# Substitutions in a minibinder against a FAS1-like dehydratase domain

The target is a FAS1-like dehydratase domain-containing protein from Pseudomonadota, possibly just one domain of it. Every structure and outcome here is a computational prediction, and nothing has been measured.

Target sequence: MSNTPKRRGCGFYWQELTAGTRYLTYGRTISSADISTFVGLAGMIEILFTNAEYRRSDSAIKGEPSPGALVFSVAEALSLNATAQETGLAFLGLSSLDIKGPVQAGDTIEVEIEVLDVRQESNGCRGLVRTRNTVRNQHNQKVMVYEPLRLMMGRP

Starting binder, 85 residues: GPDEVEVRAVDKDGSEFIQRMRRNEEGYAVISAEFNPKRPPTPQDTQFMYLLIALGISALEQPEMSLEETKEAVEEFAKEFLERN

The two are predicted to dock like this:
């Protein structure tokens, strides 16, 4: 008998997905360090993200806000790790992405993934999967909703 | 619509990347992003799409940028990226 360890965590093949089914990812806390790293990497030098005295001087600014692009990036990472590890072949677009609320340092987000449509790709054994990804914070408030289209691997 | 802009970028092989964005008094959104490949998708195509979306969101968050300036920023990035690769 083989003693080779089995790989765990493979995502869904498109044939395993059914419209109407919902999945929930684990959560991830967006830290101040995550925000600083993302802002520095992306060159986002705007004072909203780089100047704490500015943020303190304006009562409309709550905490240390995260760029929406970081929230999208983390949501995609959570979604891929939960449902499409190895099996997600390409991101083909999105039909919407709406910001529903703020995210600050210390907030934990998770993604509810609802399968909207599953279709076999006309040129092979791969599938086209559209989902609605609802990103919520630790208070169950929606912060972002988007509908990605993803090319997914099929069963061999 | 009057509060919407579209970026269209075409790669050397005819693959298309299309992104529509909106900003109005109710807020901002990426209305859609599309990748219409003319060859098998690669991981780099996915990374490019993520960068375009991220840049669009970031530009839309800048209150001093007009929607047309947002379009120009995303469009310029797209053209430079595709030209180099």

The starting design grips the target with a strand and a helix. Its third strand, from Tyr28 to Phe35, runs alongside the target strand spanning Leu92 to Ile99, joined to it by backbone hydrogen bonds. Its first helix lays Met49, Tyr50, Ile53 and Ile57 over a largely hydrophobic surface that includes the target's Ala69, Phe72, Phe91, Leu94 and Leu97. Farther along that helix, Glu61 reaches the target's Pro67 and Gly68.

Each variant is built on and compared with the best design so far, called the reference.

Variant 1. E61K in the binder likely gives poorer binding than the reference. Glu61 rests against the target's Pro67 and hydrogen-bonds to the backbone of Gly68, while lysine finds no lasting partner. A carboxylate can accept a hydrogen bond from a backbone NH and lysine cannot, which may contribute. The binder's Ile57 also loses the target's Phe72. The starting design remains the reference.

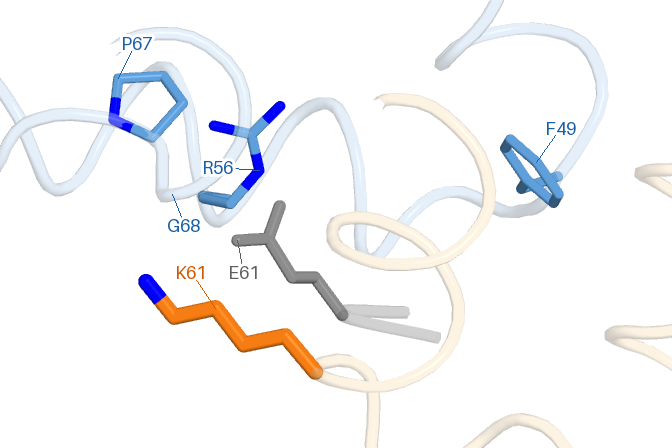
E61K near the target's Phe49, Arg56, Pro67 and Gly68, with the old side chain gray, the new one orange and target residues blue. Each close-up shows one of several predicted models, with close polar atoms joined by dashes; the text counts only contacts that most of the models share.

Variant 2. With M49K applied, binding is presumably much reduced. Met49, in the first helix, lies against the target's Phe91. Lysine keeps that contact, adds Leu92 and hydrogen-bonds to the Phe91 backbone, but the binder's Phe35 loses its packing with Leu92. The new contacts probably cannot pay for placing a charge among hydrophobic side chains, and methionine stays.

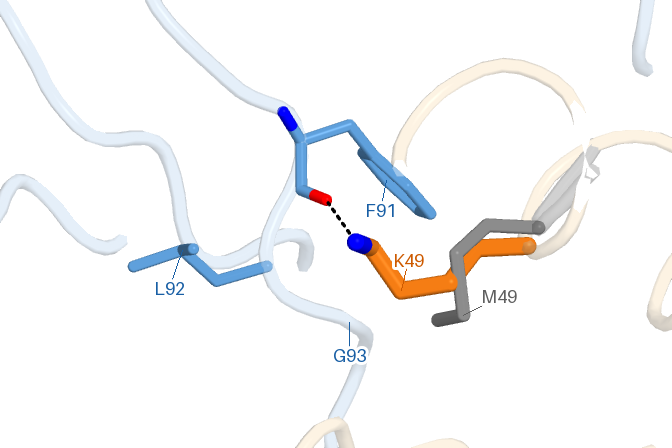
M49K beside the target's Phe91, Leu92 and Gly93.

Variant 3. The I57Y change seems to hurt predicted binding badly. Ile57 fits among the target's Gly68, Ala69, Phe72 and Leu97, and with tyrosine there the binder can no longer be placed reliably. A long, rigid ring may be too much for this space, so isoleucine is retained.

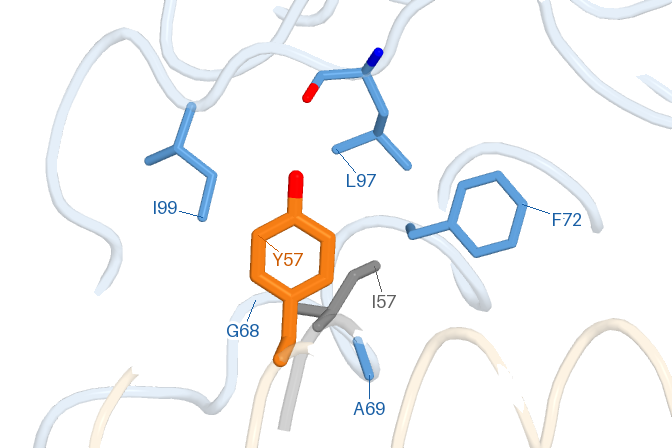
I57Y among the target's Gly68, Ala69, Phe72, Leu97 and Ile99.

Variant 4. E61N likely makes a better binder than the reference. Asparagine gives up the target's Pro67 and Gly68 and only grazes Leu48 and Phe49, which hardly explains a gain. The strand pairing changes too: the binder's Ala29 gains a backbone hydrogen bond to the target's Ile99, and Tyr28 reaches Lys100 and Gly101. Meanwhile, the binder's Val30 loses its bond to Leu97, Ala33 its packing with Leu94, and Ile57 its contact with Phe72. The benefit may come from this reseating. E61N becomes the reference.

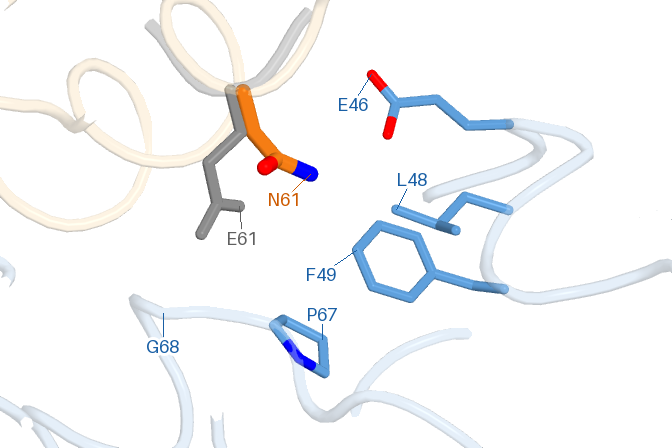
E61N with the target's Glu46, Leu48, Phe49, Pro67 and Gly68.

Variant 5. With A54N applied, binding is expected to fall sharply. Ala54, in the first helix, only brushes the target's Ala69. Asparagine presses against it and hydrogen-bonds to Ser73, but the strand contacts just gained by the binder's Tyr28 and Ala29 vanish, and earlier ones return, including Arg22's salt bridge to the target's Asp98. The larger side chain may nudge the binder out of position, and it is not kept.

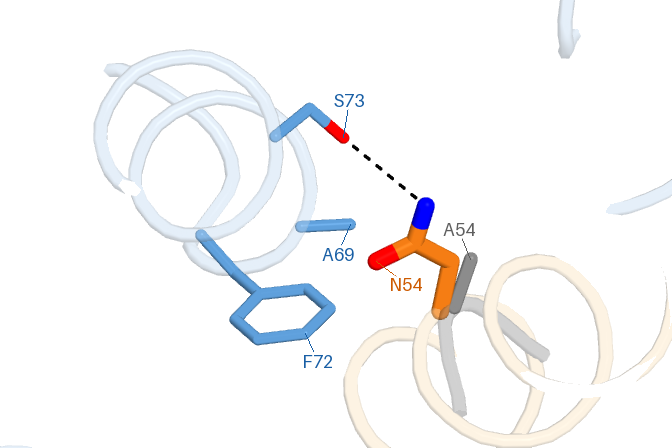
A54N facing the target's Ala69, Phe72 and Ser73.

Variant 6. The Y50E+I57N pair seems to do serious harm to predicted binding. The binder's Tyr50 normally covers the target's Phe72, Glu76 and Phe91 and hydrogen-bonds to Glu76, while Ile57 meets Gly68, Ala69 and Leu97. The variant has no dependable binding arrangement. Both substitutions strip hydrophobic surface from the helix, and Glu50 would face a like charge, but their effects cannot be separated. Both are dropped.

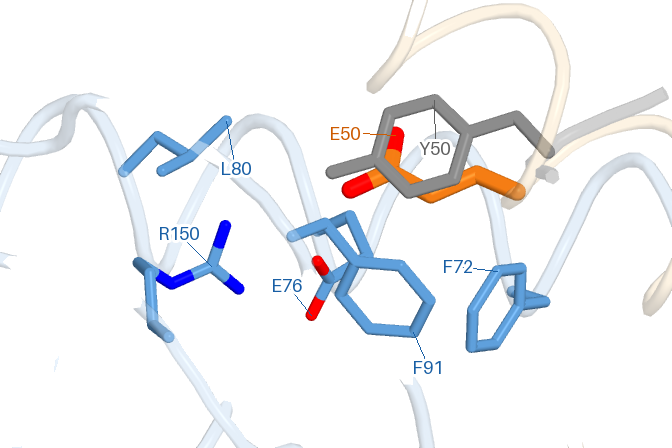
Y50E with the target's Phe72, Glu76, Leu80, Phe91 and Arg150.

Variant 7. A29Q likely yields a weaker binder than the reference. Glutamine keeps this strand position's backbone bond to the target's Ile99 and adds side-chain contact with it. Elsewhere, the binder's Val30, Met49 and Gln62 lose touch with the target's Asp98, Leu92 and Glu46, respectively. The local gain seems to cost some of the wider fit, so alanine stays.

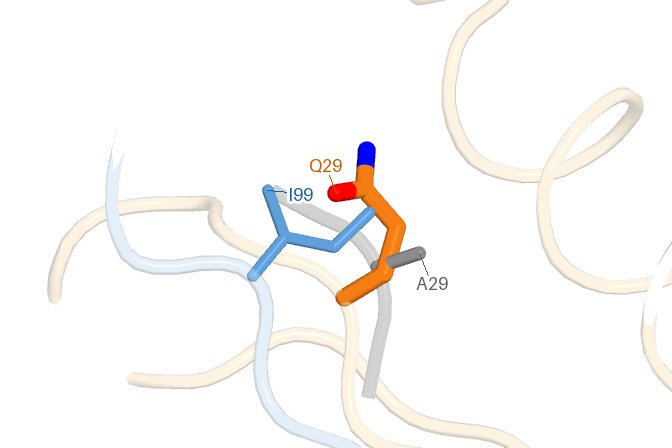
A29Q next to the target's Ile99.

Variant 8. With Y50E+I53T applied, binding is presumably far weaker, and the complex cannot be modelled with confidence. The binder's Ile53 ordinarily contacts the target's Phe72, Phe91 and Leu94, sharing the phenylalanines with Tyr50. Smaller, more polar residues would cover those rings poorly. Y50E is common to this variant and variant 6, but is never tested alone, so the blame cannot be assigned. The reference is unchanged.

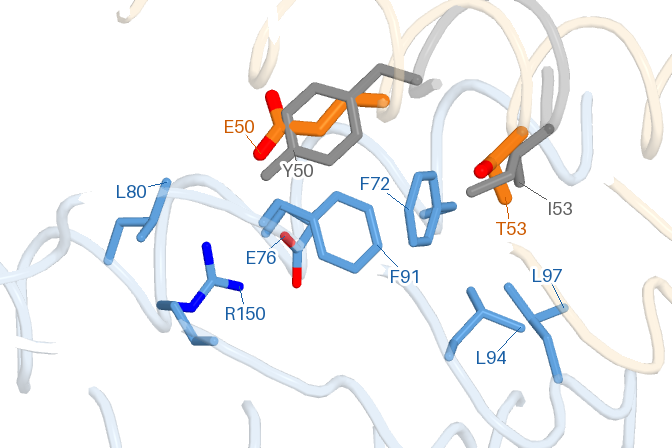
Y50E+I53T with the target's Phe72, Glu76, Leu80, Phe91, Leu94, Leu97 and Arg150.

Variant 9. The S15N+Y28R change seems to help binding in the model. Position 15, in the binder's second strand, has no consistent target contact as either residue. Arg28 keeps tyrosine's contacts with the target's Ile99 and Lys100, plausibly through its long aliphatic stem, and loses Gly101. These contacts do not explain the gain, and neither substitution can take sole credit. Both join E61N in the new reference.

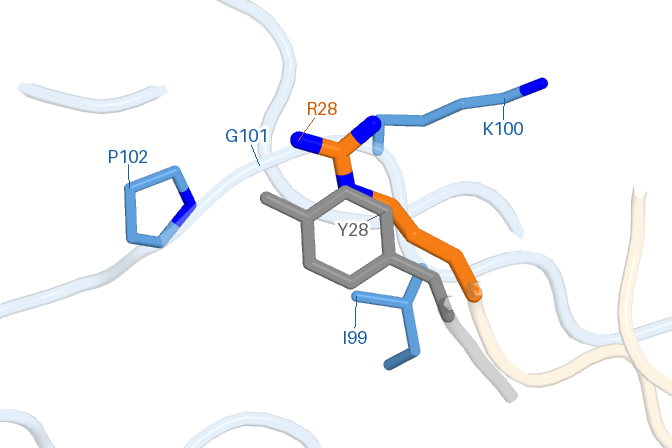
Y28R alongside the target's Ile99, Lys100, Gly101 and Pro102.

Variant 10. F35A in the binder likely weakens binding. Alanine preserves the backbone hydrogen bond to the target's Leu92 but loses the ring's packing against that leucine. A new contact between the binder's Pro41 and the target's Leu151 apparently does not compensate. This end of the strand seems to need hydrophobic bulk as well as backbone pairing, and Phe35 stays.

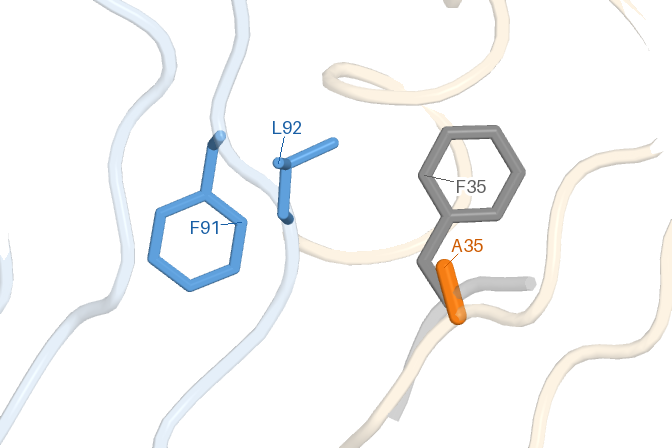
F35A beside the target's Phe91 and Leu92.

Variant 11. With R28K+M49E applied, predicted binding drops steeply. The binder's Lys28 still touches the target's Ile99 and Lys100, and Glu49 still touches Phe91, but the binder as a whole shifts. Given variant 2, a charge at position 49 is the likelier cause, although R28K may contribute. Neither is carried forward.

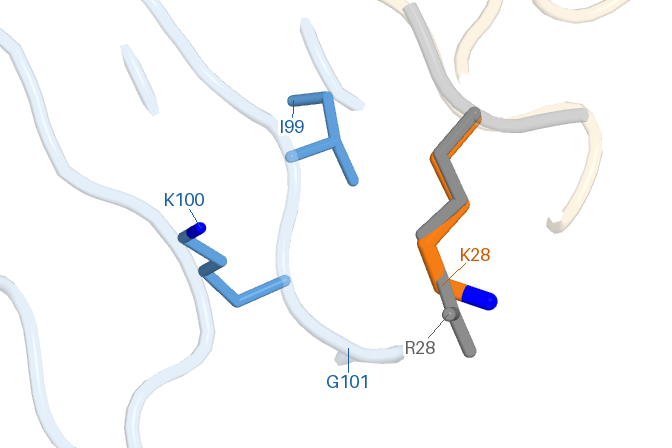
R28K near the target's Ile99, Lys100 and Gly101.

Variant 12. The S58G change seems to do little to predicted binding. Ser58, in the first helix, only skims the target's Met44 and Ala69, and glycine makes no persistent contact. There is apparently little to lose here, and with no gain the reference keeps serine.

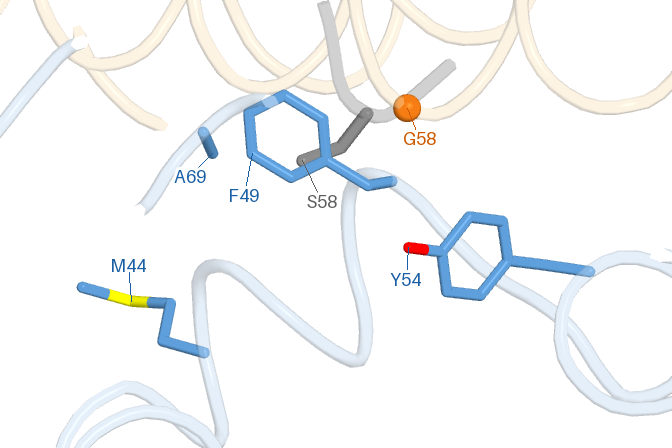
S58G with the target's Met44, Phe49, Tyr54 and Ala69.

Variant 13. A29K is likely a poorer binder than the reference. Lysine loses the backbone bond to the target's Ile99 and makes only glancing contact with Leu97. The binder's Ser32 gains the target's Ser95, while Arg28 trades its packing with Ile99 and Lys100 for a salt bridge to Asp98, close to Lys100's like charge. Together with A29Q, this suggests that long polar side chains here unsettle the fit. Ala29 remains.

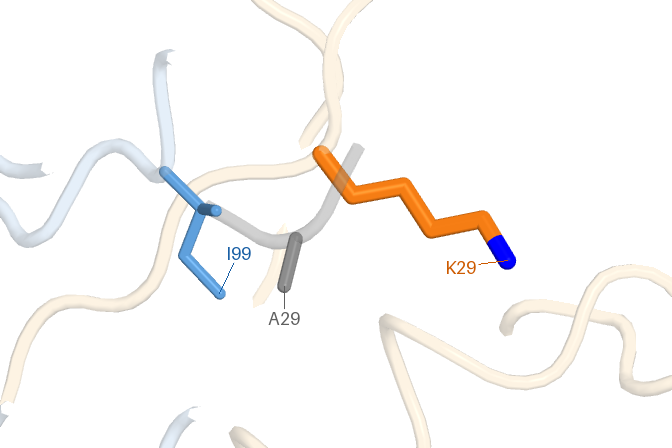
A29K next to the target's Ile99.

Variant 14. With A33G applied, binding is presumably reduced. The backbone hydrogen bond to the target's Leu94 survives, so the contacts offer no explanation. Glycine's flexibility may make the binder's strand costlier to hold in place. The substitution is discarded.

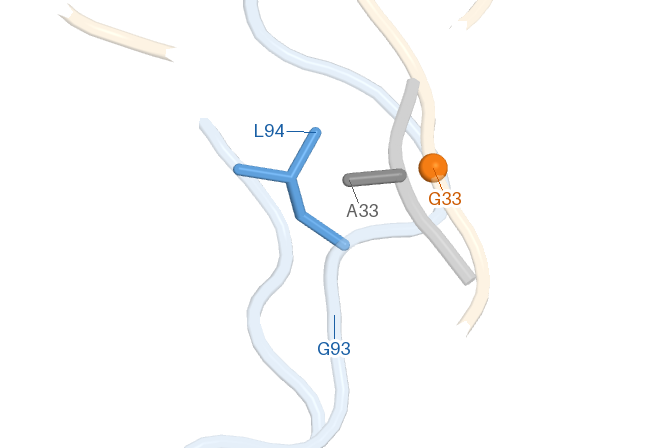
A33G opposite the target's Gly93 and Leu94.

Variant 15. The N61E change seems to help predicted binding greatly. Asn61 scarcely reaches the target's Leu48, whereas glutamate restores the hydrogen bond to the Gly68 backbone. Since variant 4 favored the opposite swap, the preference appears to depend on the rest of the binder, which now carries S15N+Y28R. Glutamate can now make its bond while the binder's Ala29 stays paired with the target's Ile99, which may explain the reversal. This variant becomes the reference.

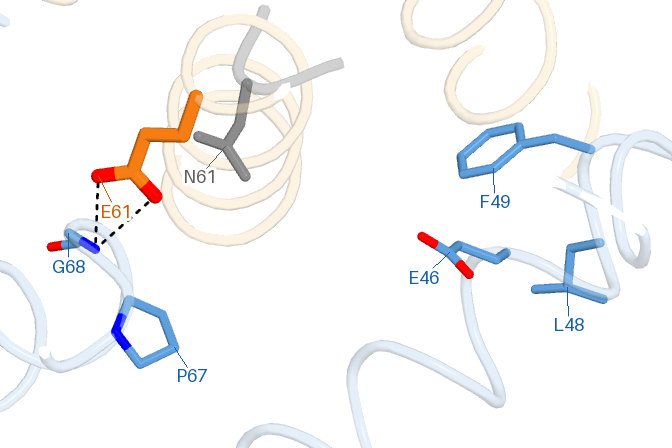
N61E with the target's Glu46, Leu48, Phe49, Pro67 and Gly68.

The best design overall is variant 15, which differs from the start only by S15N+Y28R. It has a confidently modelled interface and is predicted to bind far better than the starting design.

Final binder: GPDEVEVRAVDKDGNEFIQRMRRNEEGRAVISAEFNPKRPPTPQDTQFMYLLIALGISALEQPEMSLEETKEAVEEFAKEFLERN

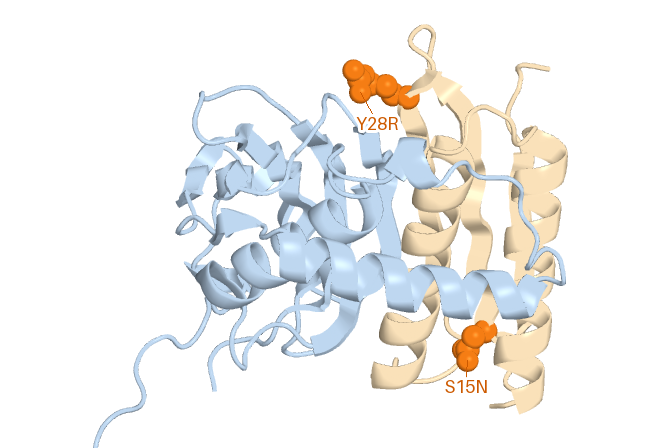
The final complex, with the target pale blue, the binder pale orange and side chains that differ from the start as orange spheres.

For this target, the predictions favor a binder strand paired with the edge running from Leu92 to Ile99. In the final design, backbone bonds come from the binder's Ala29, Ile31 and Ala33. Alanine is preferred to long polar residues at 29 and to glycine at 33, and a large hydrophobic side chain at 35 covers the target's Leu92. Arg28 does well in combination with Asn15.

They also favor a hydrophobic helix face over the target's Phe72, Phe91, Leu94 and Leu97, supplied by the binder's Met49, Tyr50, Ile53 and Ile57, with the tyrosine hydrogen-bonding to the target's Glu76. Position 54 does better small, 58 tolerates glycine, and in the final context 61 prefers a glutamate that reaches the target's Gly68 backbone. The changes to avoid are charge at 49, a bulky ring at 57, and paired polar replacements at 50 and 53 or 57, all of which go with much weaker predicted binding.